# A helical minibinder against a lipocalin-like protein

The target is a lipocalin-like domain-containing protein from Flavobacteriaceae.

Target sequence: MKKQKYILIAVLAMLGSLVQSCSSDDDSGAPASDTYIRFTIDGTDYDFGNIITAESLSITFNGNNGETIQDVGDTRISIYLPLDIVVGNHNIEGGAFGGDYKVSFTSEPMGFDFDFAHDGSINVTSVTEDYVEGTFTATIMSESEETITLVDGEFKAMPIE

Starting binder: DKRRLINIIQNIMNSLQILKYLFRKIRKKTKDKEIKEIAELGIEIADLMYFVAQQLLLEVLSQ

Predicted starting complex, target first:
């Protein structure tokens, strides 16, 4: 057991404690069924509903293609926005570390596993008390260096209050 | 309450996505065998924690 193992474990513990300290308790009036994340990959359309919004160091909108409470599906997407949401077009760059606007993607059939887009954009079109809405595109490279582009992306999710 | 639990669990899951991405970048960039092994351990821990958090989330959502 080397000192390097303790450094990485300490980083994980610090990250865990930061997540626990950021929580928002809100009973917004909009039902989850009004929310979605939609996109197209190579002509195949995806339409995820019941989007889960979370808030800590950023705001995230999270969806998957599962159809039951026991099935998270095989495809998942997360859209990351900064806490202070600004209407307008924002670049996605540099994967998870490049900027405040991120898209992460998992698809077991396509071989993507929590991969973050290195290019694209998120265009926030509307922020209201009930919804944050926008469009996006995202170019993502897997660990095996296969690249996909999510096109015609649309989202509508509840803000945290 | 239920909304607070969902927020906490989902934040843990999103943080683990970022942490796993970090360990993969370290594994790919480092030439030090011991650091690579530590990064691989971090990936395995992140996967385990994500799986557990995901199961908790599904349980909370089903209530």
């Amino acid at each position: 057991m080397k000192k390097q193992k303790y450094i990485l474990i300490a980083v994980l513990a610090m990250l865990g404690s930061l997540v626990q300290s950021c929580s928002s308790d809100d009973d917004s009036g909009a039902p989850a069924s009004d929310t979605y994340i939609r996109f197209t990959i190579d002509g195949t359309d995806y339409d995820f509903g019941n989007i889960i919004t979370a808030e800590s160091l950023s705001i995230t909108f999270n969806g998957n293609n599962g159809e039951t409470i026991q099935d998270v599906g095989d495809t998942r997407i997360s859209i990351y926005l900064p806490l202070d949401i600004v209407v307008g077009n924002h670049n996605i760059e540099g994967g998870a570390f490049g900027g405040d606007y991120k898209v992460s993607f998992t698809s077991e059939p396509m071989g993507f596993d929590f991969d973050f887009a290195h290019d694209g954009s998120i265009n926030v079109t509307s922020v209201t008390e009930d919804y944050v809405e926008g469009t996006f595109t995202a170019t993502i490279m897997s660990e095996s260096e296969e690249t996909i582009t999510l096109v015609d992306g649309e989202f509508k999710a509840m803000p945290i209050e | 309450d239920k909304r607070r639990l969902i927020n906490i669990i989902q934040n843990i899951m999103n943080s683990l996505q970022i942490l796993k991405y970090l360990f993969r970048k370290i594994r790919k960039k480092t030439k030090d065998k011991e650091i690579k092994e530590i990064a691989e351990l971090g990936i395995e821990i992140a996967d385990l924690m994500y799986f557990v958090a995901q199961q908790l989330l599904l349980e909370v959502l089903s209530q």

All structures and binding changes here are computed from predicted interfaces, and none is measured.

## The middle of binder helix 1

Step 1 changes binder arginine 24 to asparagine, which is expected to hurt greatly. Arg24 forms salt bridges with target Asp115 and Glu143 and hydrogen bonds to the backbone of target Asp113 and Phe114. With asparagine, the binder cannot be placed reliably. A short, neutral side chain probably lacks the reach and charge for this acidic patch. The starting design remains the current lead.

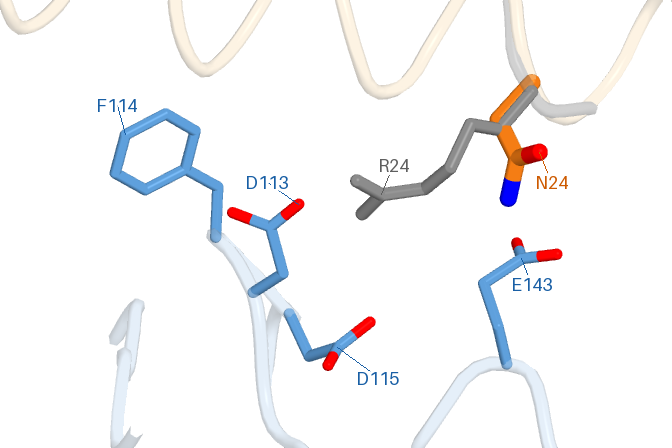
Arginine 24 to asparagine, overlaid on the earlier pose near target Asp113, Phe114, Asp115 and Glu143, with the old side chain gray, the new one orange and target residues blue. Only one of the repeated predictions is pictured each time, with dashes for its possible hydrogen bonds; the text follows the consensus of the predictions, so the two can differ.

Step 2, isoleucine 18 to glutamate, is about level by the score and is not kept. Like isoleucine, glutamate lies against target Tyr80 and Phe116, and it adds contact with Phe97 and a salt bridge to Lys102. The binder moves, and its Met49 leaves target Leu12. The salt bridge may simply offset the cost of putting a charge among aromatic rings.

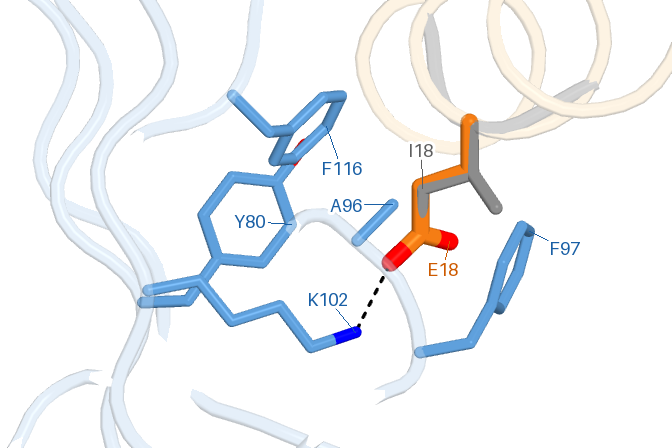
Isoleucine 18 to glutamate near target Tyr80, Phe97, Lys102 and Phe116, with the old binder overlaid on the new pose.

In step 3, glutamine 17 to methionine is computed to be highly unfavorable. Gln17 hydrogen bonds to target Ser78, Tyr80 and Ser104 while resting against Phe114 and Phe116. Methionine keeps only the Phe114 contact, and binder Asn14 and Ile18 also lose contacts with target Tyr80. This hydroxyl-lined site seems to prefer a polar tip.

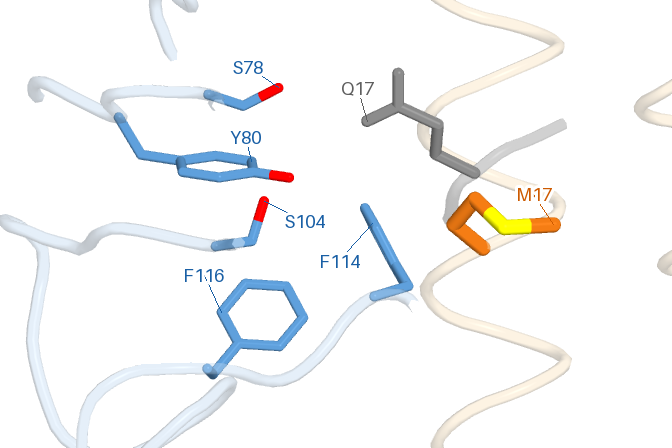
Glutamine 17 to methionine beside target Ser78, Tyr80, Ser104, Phe114 and Phe116.

## The N-terminal turns and the helix flanks

Step 4 takes arginine 4 to glutamate, and the result is expected to be a much weaker binder. Arg4 only grazes target Asp25, and glutamate finds no lasting partner. The binder repositions, its Leu48 meeting target Val11 as its Met49 leaves target Leu12. Repulsion from the acidic loop around Asp25 is possible, but the contacts do not explain so large a loss.

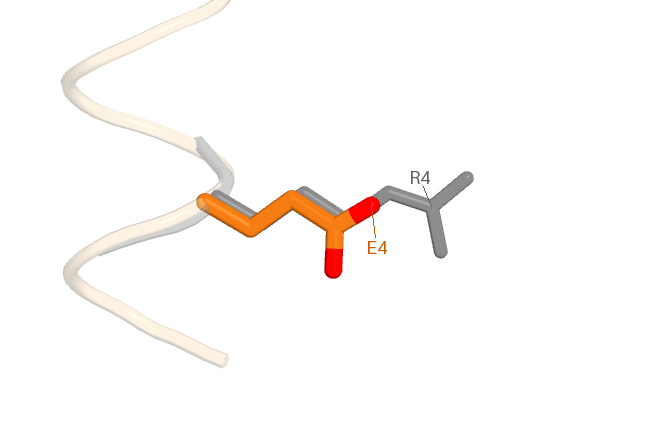
Arginine 4 to glutamate, with the old binder overlaid on the new pose and no target residue near enough to draw.

Step 5 combines lysine 20 to serine, isoleucine 26 to lysine and alanine 39 to leucine, and is far inferior by the score. No dependable complex emerges. Of these residues, only Lys20 engages the target, pairing with Asp113 and leaning on Phe114. Losing it is a plausible cause, though the other substitutions could disturb the binder's own fold.

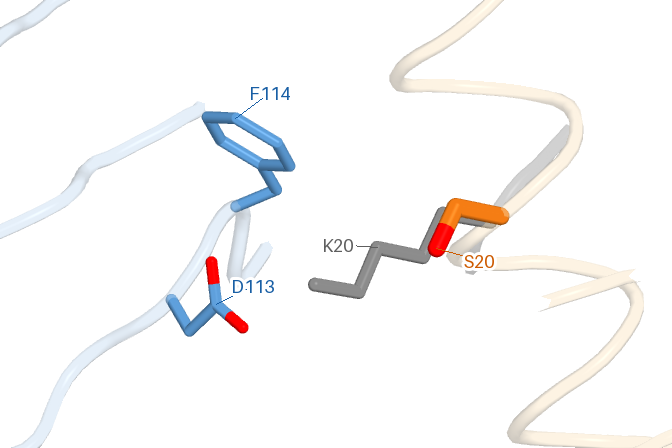
Lysine 20 to serine, overlaid on the earlier pose beside target Asp113 and Phe114.

Asparagine 7 to valine, in step 6, is expected to hurt severely. Asn7 hydrogen bonds to the backbone of target Glu55, and the valine variant has no trustworthy pose. Valine's side chain cannot make that bond and is also a poor helix former, so either property may matter.

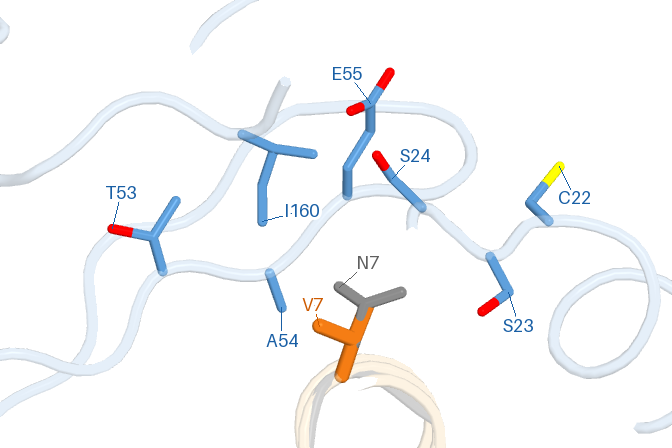
Asparagine 7 to valine, overlaid on the earlier pose near target Thr53, Ala54 and Glu55.

Step 7 makes aspartate 1 to glutamine, glutamine 17 to lysine and leucine 58 to phenylalanine, a set computed to be very unfavorable. Asp1 sits near the like charges of target Asp25 and Asp27, Gln17 among the target's hydroxyls, and Leu58 against target Val72. The variant's placement is uncertain. Lysine may fit the hydroxyl site poorly, but its effect is not isolated.

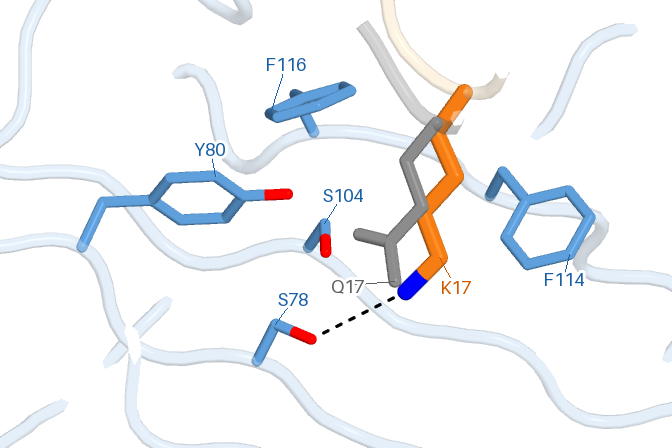
Glutamine 17 to lysine near target Ser78, Tyr80 and Ser104.

## Around the target's aromatic rings

In step 8, leucine 22 to tyrosine, leucine 41 to phenylalanine and leucine 57 to asparagine are together expected to give a far weaker binder. Tyr22 retains leucine's contact with target Phe97, position 41 loses target Lys5, and position 57 still only brushes target Ile52. The binder settles differently, and its Asn14 and Gln17 lose hydrogen bonds to target Tyr80, with Asn14 also releasing Ser78. That indirect damage may explain the drop.

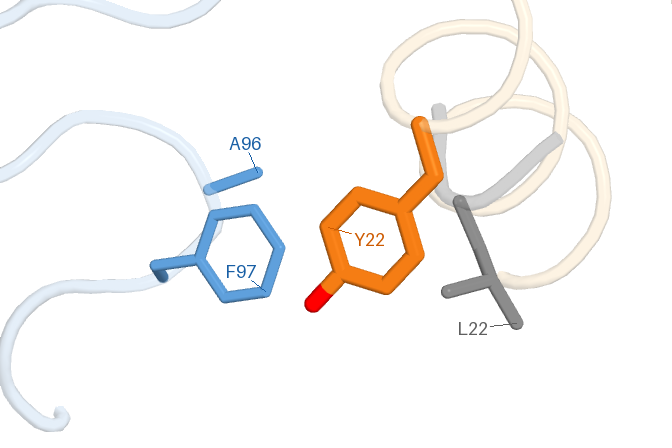
Leucine 22 to tyrosine beside target Ala96 and Phe97.

Step 9, with asparagine 14 to threonine, tyrosine 21 to methionine and tyrosine 50 to phenylalanine, is inferior by the score. Thr14 still touches target Tyr80 but lacks asparagine's hydrogen bonds to Thr60, Asn62 and Ser78. Met21 leaves the target's Gly95 to Phe97 loop and lies along Phe114 to Phe116, while Phe50 loses target Phe114. In the altered pose, binder Gln17 loses hydrogen bonds too, so a weakened polar network is a likely contributor.

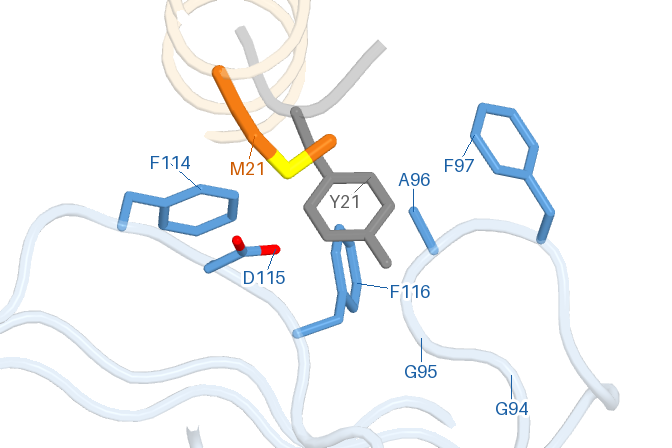
Tyrosine 21 to methionine among target Gly95, Ala96, Phe97, Phe114 and Phe116.

Step 10 brings aspartate 1 to serine, glutamine 17 to glutamate and methionine 49 to leucine, and is expected to help. Ser1 removes a negative charge near target Asp25 and Asp27. Leu49 contacts target Val11 in place of Leu12, and binder Tyr50 gains a hydrogen bond and packing with target Arg76. Glu17 touches only target Phe114 here, although later models of the same design show hydrogen bonds to Tyr80 and Ser104. No single substitution can take the credit, and all three enter the current lead.

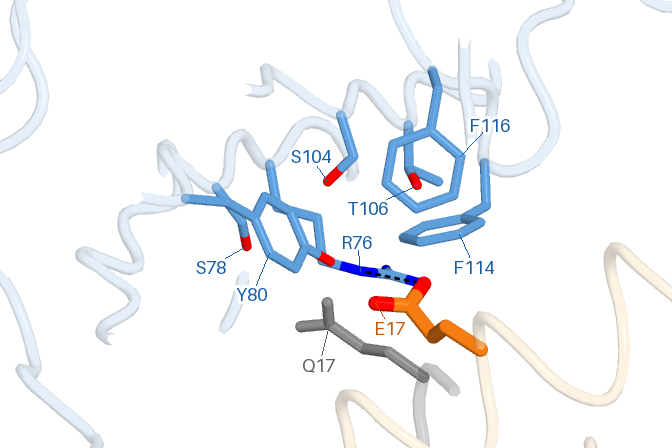
Glutamine 17 to glutamate near target Arg76, Ser78, Tyr80, Ser104 and Phe114.

In step 11, asparagine 7 to arginine, leucine 16 to arginine and tyrosine 21 to methionine are computed to be strongly unfavorable. The complex cannot be modelled with confidence. Leu16 has no stable target partner, but Asn7 bonds to the backbone of target Glu55 and Tyr21 covers target Ala96 and Phe116. Replacing those anchors is the likelier cause, in line with steps 6 and 9.

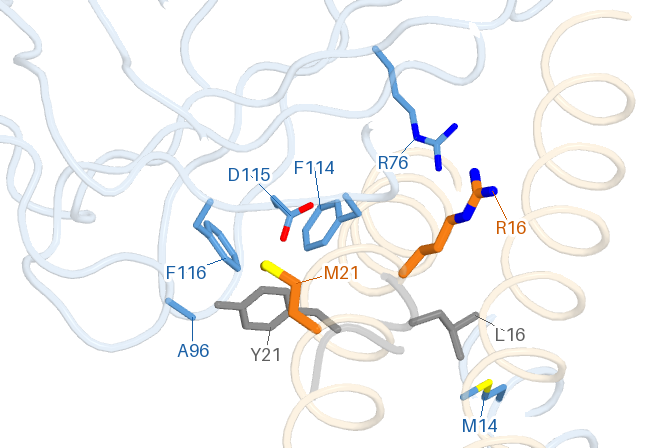
Tyrosine 21 to methionine and leucine 16 to arginine, overlaid on the earlier pose near target Met14, Arg76, Ala96 and Phe116.

## The target's acidic loops

Step 12 changes arginine 24 to lysine, which is expected to make a stronger binder and becomes the current lead. Lysine keeps the salt bridge to target Asp115 and the hydrogen bond to the Asp113 backbone. It still lies against target Glu143, but gives up that salt bridge and the bond to the Phe114 backbone. Alongside step 1, this suggests a need for a long, positive side chain, though the contacts do not show why lysine is preferred.

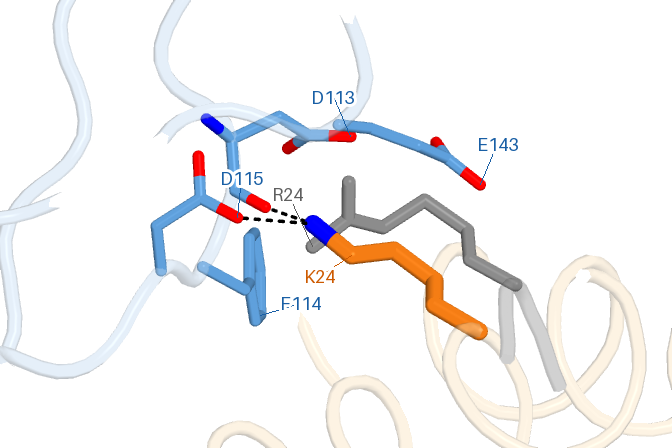
Arginine 24 to lysine beside target Asp113, Phe114, Asp115 and Glu143.

Step 13 joins arginine 4 to lysine, glutamine 10 to leucine and lysine 24 to arginine, and is expected to hurt badly. Position 4 remains peripheral. Leu10 keeps target Ile52 but loses Ala54 and the hydrogen bond to Asn62. Arg24 pairs with target Glu143 in place of Asp115, and the displaced binder loses the bond from its Asn14 to target Ser78. Undoing step 12 probably accounts for some of the loss, and Leu10 may add to it.

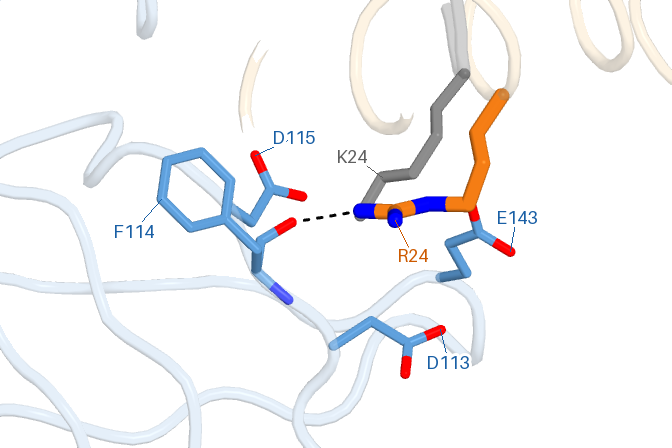
Lysine 24 to arginine near target Asp113, Phe114, Asp115 and Glu143.

Arginine 3 to glutamate, glutamate 17 to leucine and glutamine 54 to arginine make step 14 much inferior by the score. Its binding geometry is unresolved. Arg3 lies against target Asp27 and Glu161, where glutamate could be repelled, and leucine cannot reproduce the hydrogen bonds from Glu17 to target Tyr80 and Ser104. The contact between Gln54 and target Val72 is also at stake.

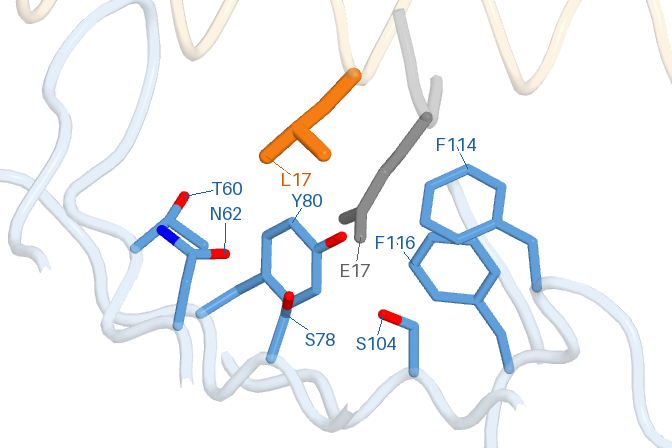
Glutamate 17 to leucine among target Ser78, Tyr80, Ser104, Phe114 and Phe116.

For step 15, serine 1 to phenylalanine, arginine 3 to threonine and arginine 27 to valine are expected to yield a considerably weaker binder. Phe1 merely skims target Ser23, and Thr3 meets target Gly29 instead of Asp27 and Glu161. Val27 loses the salt bridge to target Glu143. Stripping positive charge from a binder that faces acidic residues probably matters.

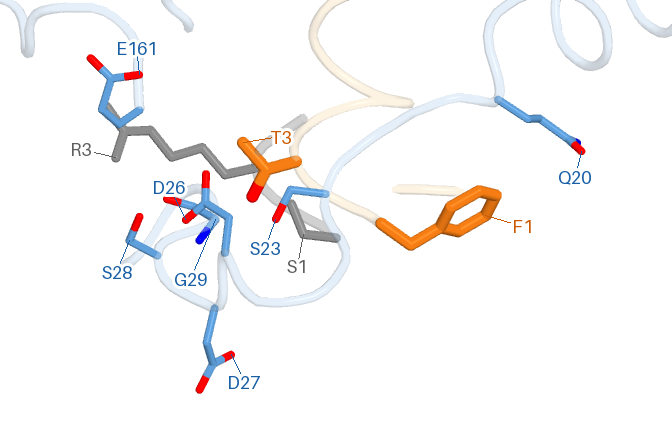
Arginine 3 to threonine and serine 1 to phenylalanine near target Ser23, Asp27, Gly29 and Glu161.

## The face of the target's sheet

Step 16 tries arginine 4 to serine, glutamate 17 to serine and tyrosine 50 to phenylalanine, and is computed to be deeply unfavorable. Ser4 makes no persistent contact. Ser17 seems too short to reach target Tyr80 and Ser104, while Phe50 keeps its packing but lacks the hydroxyl that bonds to target Arg76. As the binder moves, its Asn14 also loses bonds to target Ser78 and Tyr80.

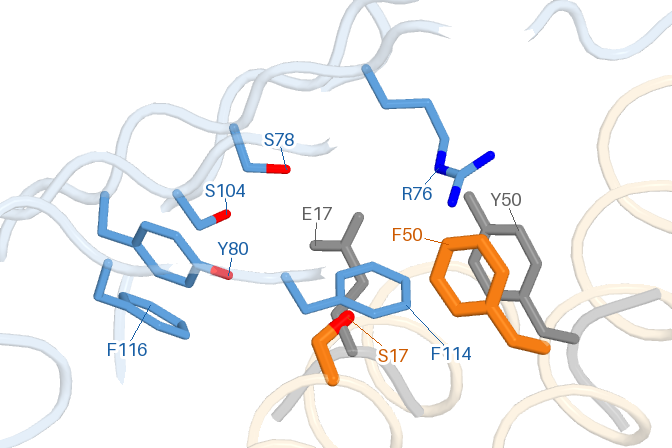
Glutamate 17 to serine and tyrosine 50 to phenylalanine near target Arg76, Tyr80, Ser104 and Phe114.

Step 17 introduces asparagine 11 to alanine, isoleucine 12 to methionine and leucine 22 to glycine, and is superior by the score. Ala11 gives up hydrogen bonds to target Glu55 and Ser56, and Gly22 all but releases target Phe97. Meanwhile, Met12 reaches target Leu18 and binder Ile18 gains target Ala96. The new packing, or alanine's preference for helices, may outweigh the losses, but their shares are unknown. All three join the current lead.

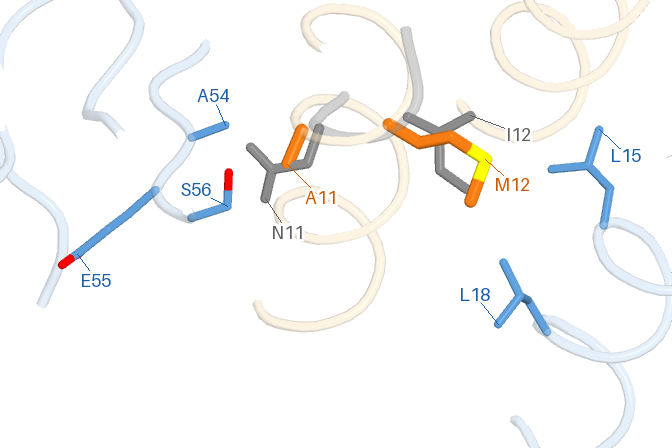
Asparagine 11 to alanine and isoleucine 12 to methionine near target Leu15, Leu18, Ala54, Glu55 and Ser56.

In step 18, asparagine 14 to threonine, glutamate 17 to aspartate and arginine 27 to tyrosine are expected to hurt heavily. No reliable pose is found. The set alters both residues that hydrogen bond around target Tyr80 and removes the charge that pairs with target Glu143. Aspartate keeps glutamate's charge but may fall short of its partners.

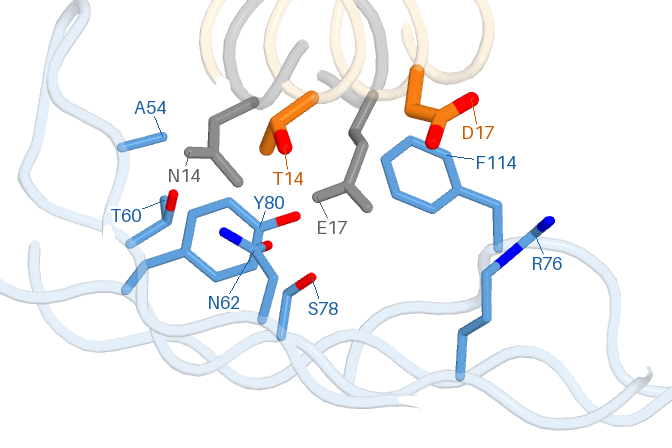
Asparagine 14 to threonine and glutamate 17 to aspartate near target Thr60, Asn62, Ser78 and Tyr80.

## What the target wants

The best design comes from step 17 and carries the substitutions of steps 10, 12 and 17. It has a confidently modelled interface and is expected to be a far stronger binder than the start.

Final binder: SKRRLINIIQAMMNSLEILKYGFKKIRKKTKDKEIKEIAELGIEIADLLYFVAQQLLLEVLSQ

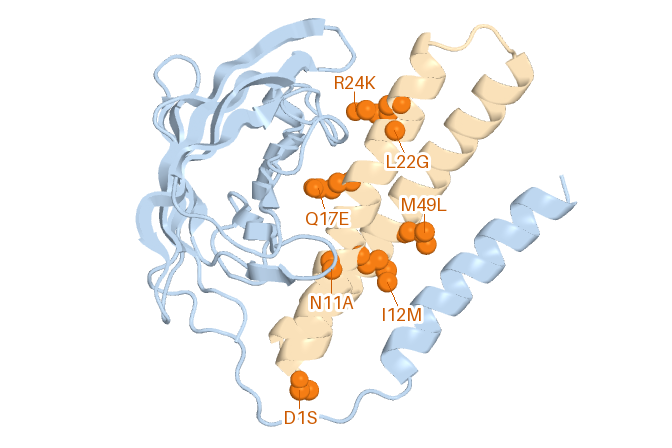
The final complex, with the target pale blue, the binder pale orange and side chains that differ from the start as orange spheres.

The predictions favor a first helix that presents polar side chains to the target's sheet. Binder Asn7 bonds to the backbone of target Glu55, Gln10 to Asn62, and Asn14 to Thr60, Asn62 and Ser78. Position 17 appears to need the length and polar tip of glutamate or glutamine to reach target Tyr80 and Ser104.

Further along, binder Ile18 and Tyr21 cover target Phe97 and Phe116, though position 18 tolerates glutamate. The predictions then favor long, positive side chains: binder Lys20, Lys24, Arg27 and Lys28 meet target Asp113, Asp115, Glu143 and Glu145, respectively. On helix 2, Tyr50 offers both a ring and a hydroxyl to target Arg76.

The models disfavor hydrophobic replacements at binder positions 7 and 17, a short neutral residue at 24, and glutamate at 4. Evidence on positions 10, 14, 20, 21, 27 and 50 comes only from combined substitutions, and Lys28 is never varied, so those preferences are less certain.